The target is a DUF523 domain-containing protein from a Gammaproteobacteria bacterium.

Target sequence: MAAQSSIFPAQIRIAVSACLLGERVRYDGEEKTHPLIIKLAHEFALQPFCPEVAIDLGVPRASLQLVTTSSGIRARGVTDPEHDISDRLRAYAQLQCEALKSCAGVILKSRSPSCGLGSSPLFNEQGGQTGKTSGLFAAVVRDCLPNLPMVEESALMTEAELEAFARQVRDYDALSPGSLSPAGEGRSGRNNQA

Starting minibinder sequence: QRRLTKEEKALANLMQMDLFRLQREDPEFYNDYQRLVNGPVLSKEELIRRINEIAARAKVDVGGFKRTFEEYLNLYFAR

Folding the sequences together gives this model.
């Protein structure tokens, strides 16, 4: 007997930094969203995520920055170096590597201490900017899922860029074990895509 | 297993985006919905009846989600 999954088949998923999708359900109080990313919803299931909310920072008032320290790169408060969330953020990212196996792409917020993909400002202990690096979440995901398509919103500013990313996502999904259509099976689709 | 049309896919993706929000805002509605769509195969009419029952208990406004769900079913079952 066929499962309901034949009516609600799995869809290709893209994880998207939540701020890029905004609160579009309330037009009179909505925040601005990235102008083109929502168009991907015509083809892909967009899954919002926010690492800082997920690790329950509550009301994080202090801005965070990436700092080179003797124990490595740390994400900590700009005005309170004792507010260091590096270990929690990396641990969360490690758990999300498993969940992200159900996604065929990730869209990240540029310059974010958690999510920047090579674009996040990096500071020394004296407060001087010394360069740029990846956010701590992004770095872990890149390491554990090196072939997962990842892009920053800043690289999706044209229709051509959006389509190029969509092609990468489709290609990646086509290589995933759960995207195959075995002959004569009739098995339900992958649960994590619905 | 038949493929979704482009229009059906767009509606399904809009529902999924809304479900990510609803999982946080009304987890009981989200869980009831998941039980519905992952449960036994039901007719279009029974699916619509069940979504109306689930929506009547919702703690947040789910009218848009429900209308998209019904529109999806209408398209899917019309072919």
């Amino acid at each position: 007997m066929a499962a309901q999954s034949s009516i609600f088949p799995a869809q290709i998923r893209i994880a998207v930094s939540a701020c890029l999708l905004g609160e579009r359900v309330r037009y009179d109080g909505e925040e601005k969203t990235h102008p083109l990313i929502i168009k991907l919803a015509h083809e892909f299931a967009l899954q919002p995520f926010c690492p800082e909310v997920a690790i329950d920072l509550g009301v994080p008032r202090a801005s965070l920055q990436l700092v080179t320290t003797s124990s490595g790169i740390r994400a900590r408060g700009v005005t309170d170096p004792e507010h260091d969330i590096s270990d929690r953020l990396r641990a969360y990212a490690q758990l999300q590597c498993e969940a992200l196996k159900s996604c065929a792409g990730v869209i990240l917020k540029s310059r974010s201490p958690s999510c920047g993909l090579g674009s996040s400002p990096l500071f020394n202990e004296q407060g001087g900017q010394t360069g740029k690096t990846s956010g701590l979440f992004a770095a872990v995901v890149r390491d554990c899922l090196p072939n997962l398509p990842m892009v920053e919103e800043s690289a999706l500013m044209t229709e051509a860029e959006l389509e190029a990313f969509a092609r990468q996502v489709r290609d990646y999904d086509a290589l995933s074990p759960g995207s195959l259509s075995p002959a004569g099976e009739g098995r339900s689709g992958r649960n994590n895509q619905a | 297993q038949r493929r979704l049309t482009k229009e059906e896919k767009a509606l399904a993706n809009l529902m999924q985006m809304d479900l990510f929000r609803l999982q946080r805002e009304d987890p009981e509605f989200y869980n009831d919905y998941q039980r519905l769509v992952n449960g036994p195969v039901l007719s279009k009419e029974e699916l619509i009846r069940r979504i109306n029952e689930i929506a009547a208990r919702a703690k947040v406004d789910v009218g848009g989600f429900k209308r998209t769900f019904e529109e999806y079913l209408n398209l899917y079952f019309a072919r």

All structures and binding effects here are model predictions, so experiments might show something different.

In the first trial, the starting design is the baseline, and its loop residue L4 rests against target P9. Can L4->R be regarded as beneficial for predicted engagement of the target?

No, it is predicted to be detrimental, and the variant has no reliable bound pose. Proline offers a small nonpolar surface, which probably suits leucine better than a long, charged arginine. L4 stays.

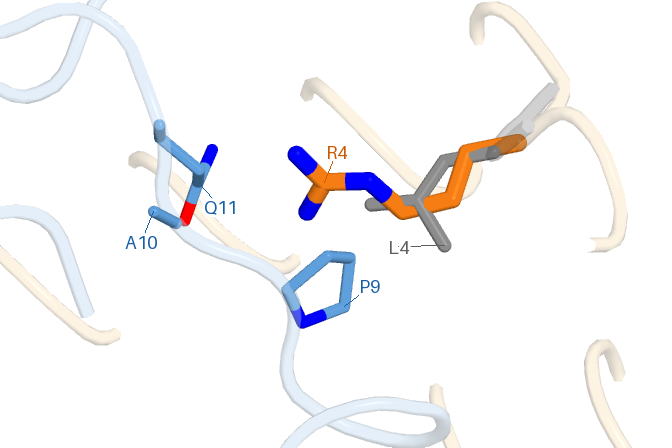
L4->R overlaid on the baseline pose near target P9, A10 and Q11, with the old side chain gray, the new one orange and target residues blue. These views use one predicted model apiece and draw its polar contacts as dashes; the description keeps to bonds found in a majority of the models.

F20, in the binder's first helix, lies against target R13, L46, Q47 and P48. What does F20->I do to the modelled interaction?

It loosens the predicted interaction, leaving the binder's placement uncertain. Isoleucine is still hydrophobic, so the loss suggests that this patch needs the reach and flat face of the ring.

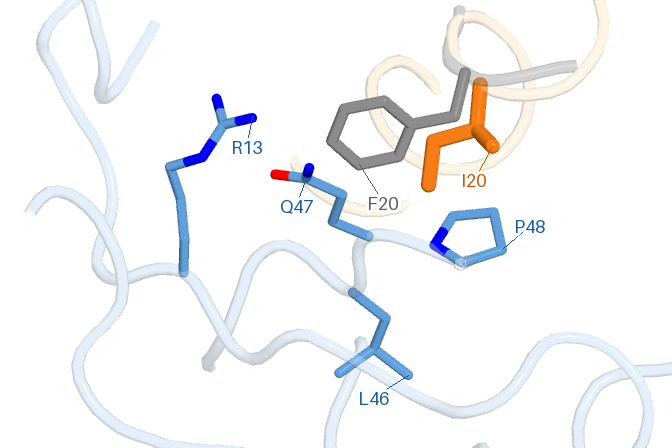
F20->I overlaid on the baseline pose beside target R13, L46, Q47 and P48.

Binder N13, also in the first helix, hydrogen-bonds to the backbone of target A41, E43, F44 and A45. Claim: the N13->D variant is a better predicted binder than the baseline. Agree or disagree?

Disagree; it is predicted to bind worse, and no dependable pose emerges. Asparagine's amide can donate hydrogen bonds to backbone carbonyls. Aspartate has nearly the same shape but cannot, which is the likely problem.

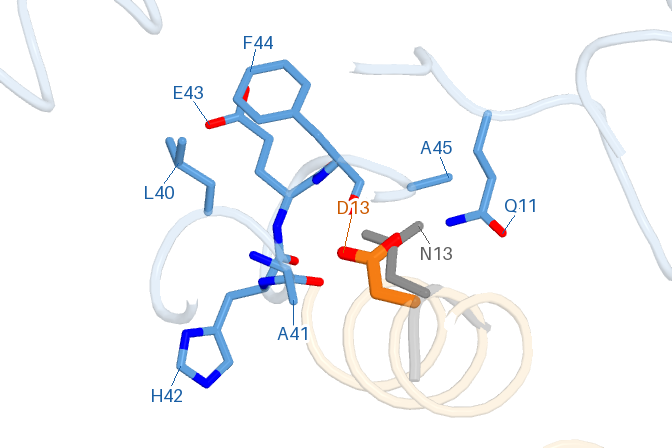
N13->D overlaid on the baseline pose near target Q11 and the stretch from L40 to A45.

Binder K9 touches target E43, binder F20 covers the patch around target P48, and F69 in the binder's fourth helix meets target F8. Is the K9->G/F20->M/F69->I variant predicted to bind more tightly than the baseline?

No, less tightly, and its modelled position is unreliable. Two aromatic rings disappear, along with a positive charge near a glutamate, and glycine may destabilize the first helix. Any of these could contribute.

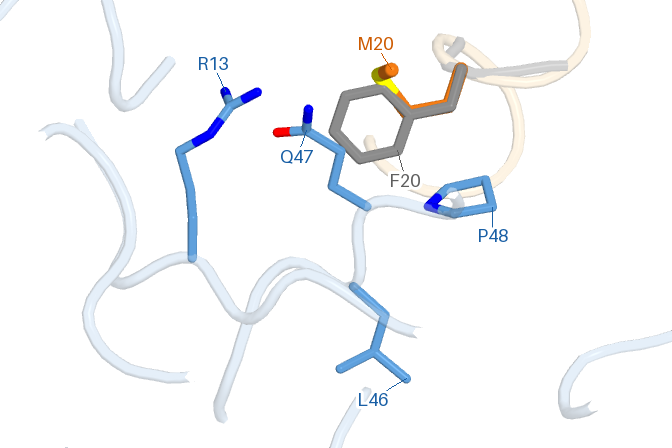
F20->M overlaid on the baseline pose beside target R13, L46, Q47 and P48.

Binder M17 contacts target I38 and L46, while L47 in the binder's third helix grazes target Q4. Binder Y72 lies against target I7 and F8 and hydrogen-bonds to the I7 backbone. Is M17->S/L47->V/Y72->F beneficial for predicted engagement?

No, it is computed to be detrimental, with no trustworthy pose. Serine gives up nonpolar surface and phenylalanine lacks tyrosine's hydrogen-bonding hydroxyl, but no single mutation can be blamed. The starting design remains the baseline.

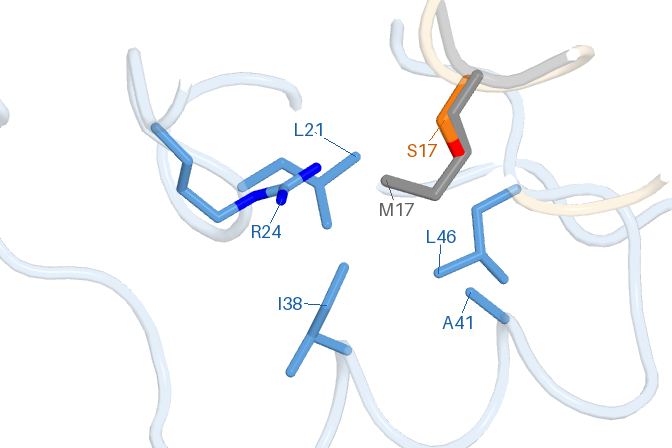
M17->S overlaid on the baseline pose near target L21, I38 and L46.

Binder loop residue L42 hydrogen-bonds through its backbone to target Q4. What does L42->I do to the modelled interaction?

It tightens the predicted interaction, and this variant becomes the baseline. I42 itself makes no lasting target contact, but the pose shifts. Binder Q1 reaches target P9, and binder K9 reaches target Q11 and H42. Meanwhile, binder A10 loses its packing against target H42, and binder N13 loses its packing against target F44 and its hydrogen bond to target A45. Isoleucine branches close to the backbone, so it may act indirectly by reshaping the loop.

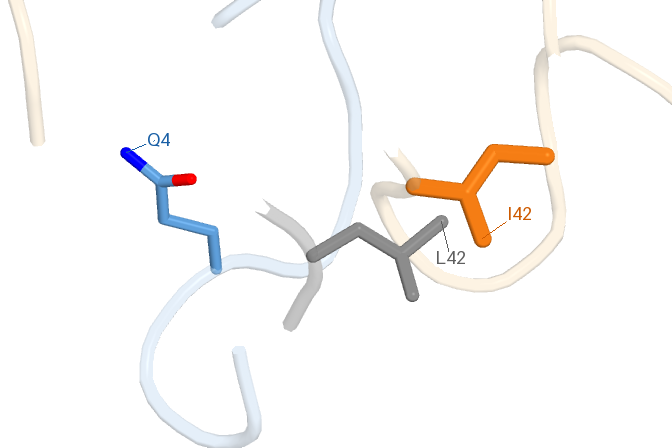
L42->I shown with target Q4.

Y76, in the binder's fourth helix, leans on target I7. Claim: the Y76->W variant is a better predicted binder than the baseline. Agree or disagree?

Disagree; it is predicted to bind far worse and cannot be placed with confidence. The larger indole may be hard to accommodate in this particular baseline, though there are no contacts to confirm that.

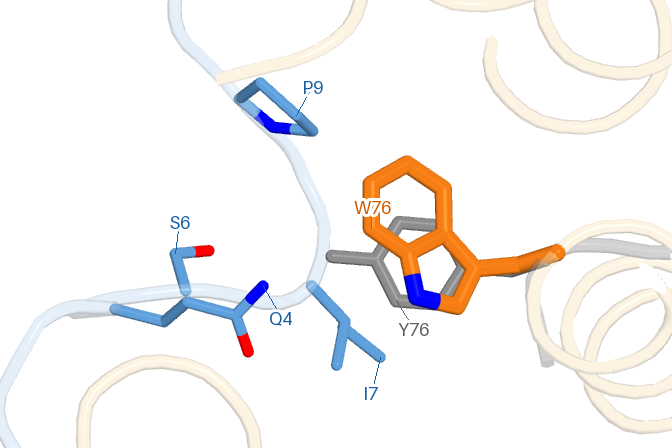
Y76->W overlaid on the baseline pose near target Q4, S6, I7 and P9.

V37, in the binder's second helix, touches target F8 and forms a backbone hydrogen bond to target S6. Is the V37->A variant expected to bind more tightly than the baseline?

No, the prediction is weaker binding. Alanine still touches F8, but the S6 bond is gone, as is the contact between binder K9 and target Q11. Valine's extra bulk probably helps seat the target's N-terminal loop.

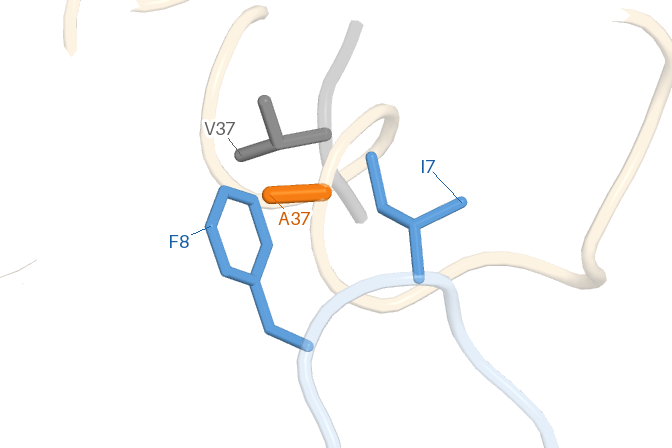
V37->A beside target I7 and F8.

K6, early in the binder's first helix, sits against target H42. Can K6->Q be regarded as beneficial for predicted engagement?

No, it is inconsequential in the prediction, so K6 stays. Glutamine keeps the H42 contact, which suggests that a positive charge is not required for it.

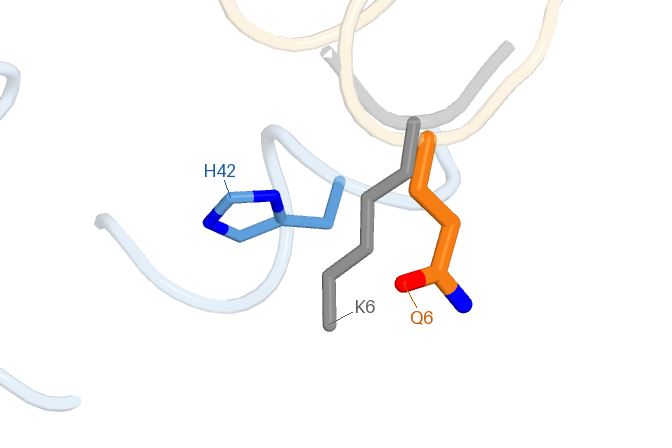
K6->Q beside target H42.

K6->R changes the same binder lysine next to target H42. What does it do to the modelled interaction?

It tightens the predicted interaction, and R6 joins the baseline. The partner is still H42, so the contacts alone do not explain the gain. Arginine's flat guanidinium group may fit against the histidine ring better than either lysine or glutamine does.

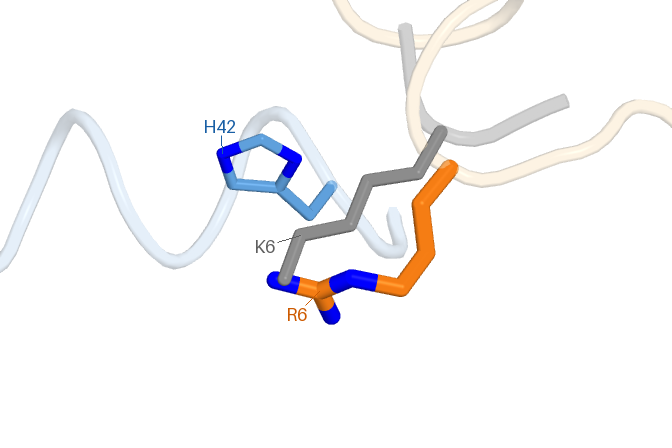
K6->R beside target H42.

Binder I42 has no persistent contact with the target. Claim: the I42->L variant, which restores the starting residue, is a better predicted binder than the baseline. Agree or disagree?

Disagree; its predicted binding is far worse. Leucine only brushes target Q4. Binder M17 gains contact with target P48, and binder P40 and Y76 gain hydrogen bonds to target Q4 and S6. However, binder A12, V41 and F69 lose their packing against target F8, S5 and I7, respectively. This again suggests that position 42 influences how the wider interface fits. I42 stays.

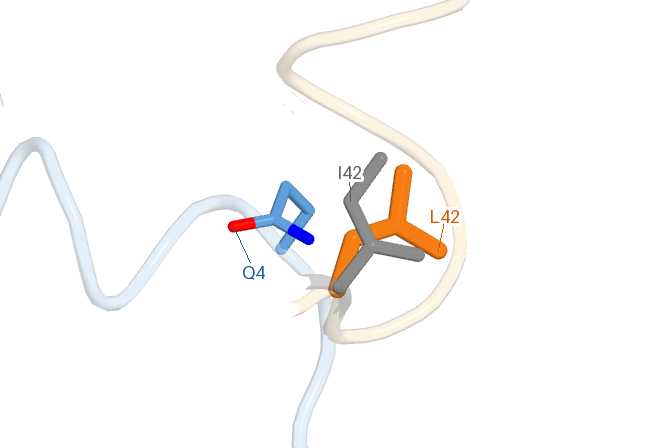
I42->L shown with target Q4.

L73, in the binder's fourth helix, makes only glancing contact with target I7. Is the L73->Y variant predicted to bind more tightly than the baseline?

No, far less tightly, with no convincing modelled pose. Tyrosine may crowd the binder's aromatic residues around target I7 or disturb its own helix packing. A light contact need not mean there is spare room.

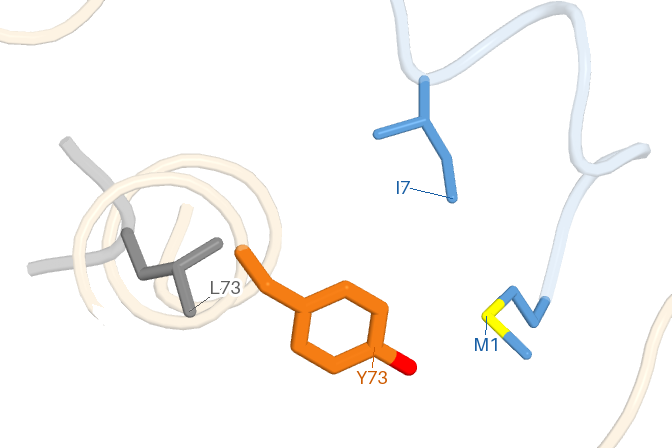
L73->Y shown with target M1 and I7.

L19, in the binder's first helix, touches A194 at the target's C terminus. Is L19->F beneficial for predicted engagement?

No, it is predicted to be strongly detrimental, and the bound arrangement becomes uncertain. A contact with the end of a chain hardly explains so large a loss; perhaps the rigid ring fits poorly within the binder.

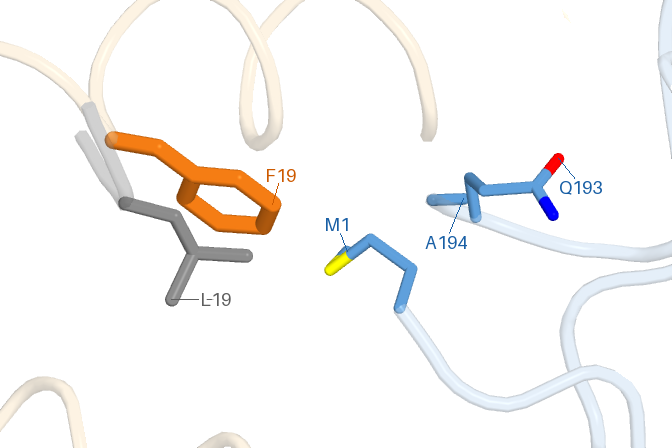
L19->F shown with target M1, Q193 and A194.

Binder A10, in the first helix, just reaches target A41 and H42. What does A10->F do to the modelled interaction?

It tightens the predicted interaction, and F10 is carried forward. Phenylalanine settles against A41 and H42, with a hydrogen bond between its backbone and that of A41. Binder L4 also gains contact with target Q11. The ring probably fills space along the target helix that alanine leaves empty.

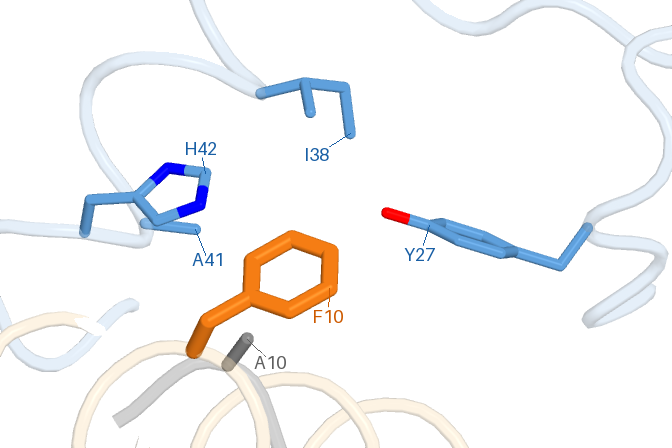
A10->F near target Y27, I38, A41 and H42.

Binder L14, a turn farther along the helix, has no consistent target partner. Claim: the L14->V variant is a better predicted binder than the baseline. Agree or disagree?

Disagree; predicted binding is about equal. Valine finds no regular partner either, which probably explains the indifference. The baseline keeps L14.

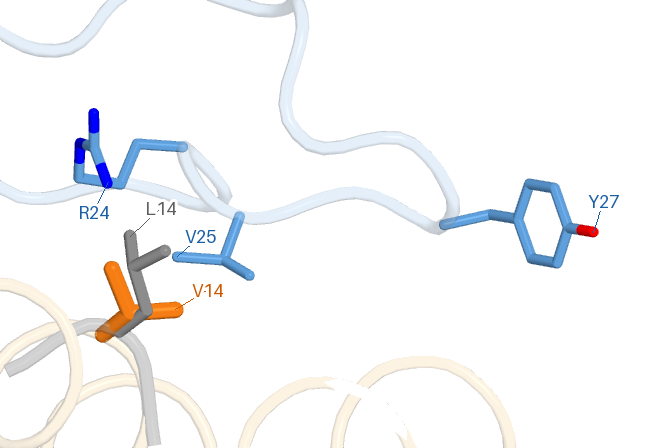
L14->V shown with target R24, V25 and Y27.

Binder M15 touches target F8, and binder M17 now touches target L21. Binder Y76 rests on target I7 and hydrogen-bonds to the backbone of target S6. Is the M15->I/M17->I/Y76->W variant expected to bind more tightly than the baseline?

Yes, it is predicted to bind more tightly, and all three mutations are kept. The isoleucines retain the methionines' partners, while W76 lies against target I7 and hydrogen-bonds to its backbone. Binder F10, N13 and F20 gain contacts with target I38, A45 and E23, respectively.

The less flexible isoleucines may seat the first helix better, but no mutation can take the credit alone. Y76->W by itself gives a large predicted loss in an earlier baseline lacking R6 and F10, so its effect may depend on the surrounding sequence.

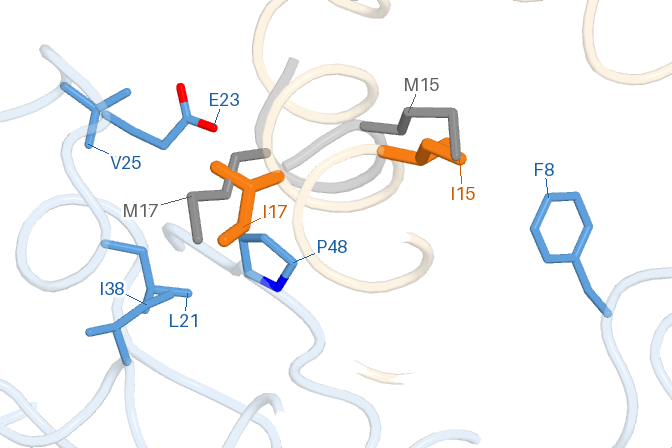
M15->I/M17->I near target F8, L21, E23, V25, I38 and P48.

Binder F10 lies against target I38, A41 and H42 and shares a backbone hydrogen bond with A41. Can F10->D be regarded as beneficial for predicted engagement?

No, it is predicted to be highly detrimental. Aspartate hydrogen-bonds to target H42, but the pose moves and binder F20 loses target E23. That polar contact apparently cannot replace the ring's broad packing, in keeping with phenylalanine's advantage over alanine. F10 stays.

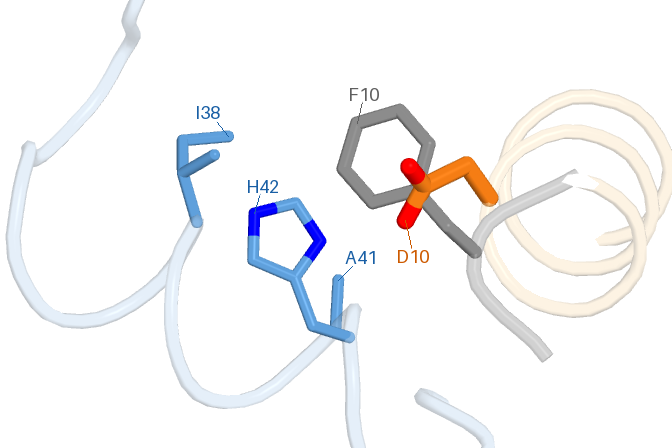
F10->D beside target I38, A41 and H42.

The best design overall carries K6->R/A10->F/M15->I/M17->I/L42->I/Y76->W. It is predicted to bind far better than the starting design, and its interface is modelled with confidence.

Final sequence: QRRLTREEKFLANLIQIDLFRLQREDPEFYNDYQRLVNGPVISKEELIRRINEIAARAKVDVGGFKRTFEEYLNLWFAR

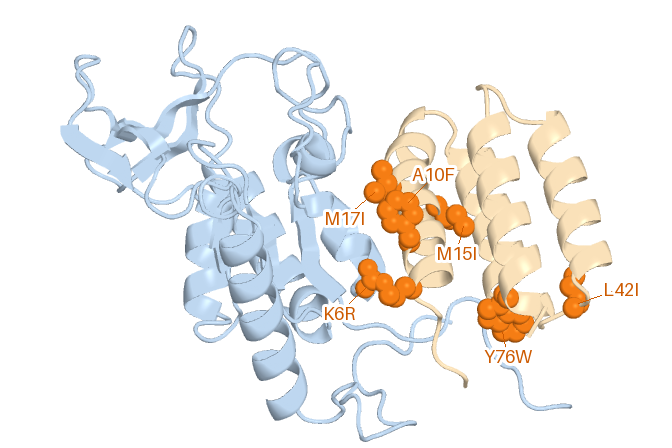
The final complex, with the target pale blue, the binder pale orange and the side chains that differ from the start as orange spheres.

The predictions favor a binder that covers two regions of this target. Along the first, the binder's first helix places aromatic F10 against target I38, A41 and H42, and aromatic F20 against target A18, E23, P48 and F49. Between them, the neutral amide of binder N13 hydrogen-bonds to the backbone of target A41, F44 and L46, binder Q16 hydrogen-bonds to target Q47, and binder I17 meets target L21. Of the residues tried at binder position 6, arginine is preferred beside target H42.

The second region is the target's N-terminal loop, where I7 and F8 are enclosed by nonpolar and aromatic binder residues: A12, I15, V37, F69, Y72, W76 and F77. Binder Y72 and W76 also hydrogen-bond to the target I7 backbone, and binder L4 covers target P9. Isoleucine is favored over leucine at binder position 42 despite lacking a stable contact of its own.

On the binder, the predictions argue against aspartate at 10 or 13, arginine at 4, smaller side chains at 20 or 37, and aromatic replacements for the leucines at 19 and 73. They support tryptophan at 76 only in the company of the other retained mutations.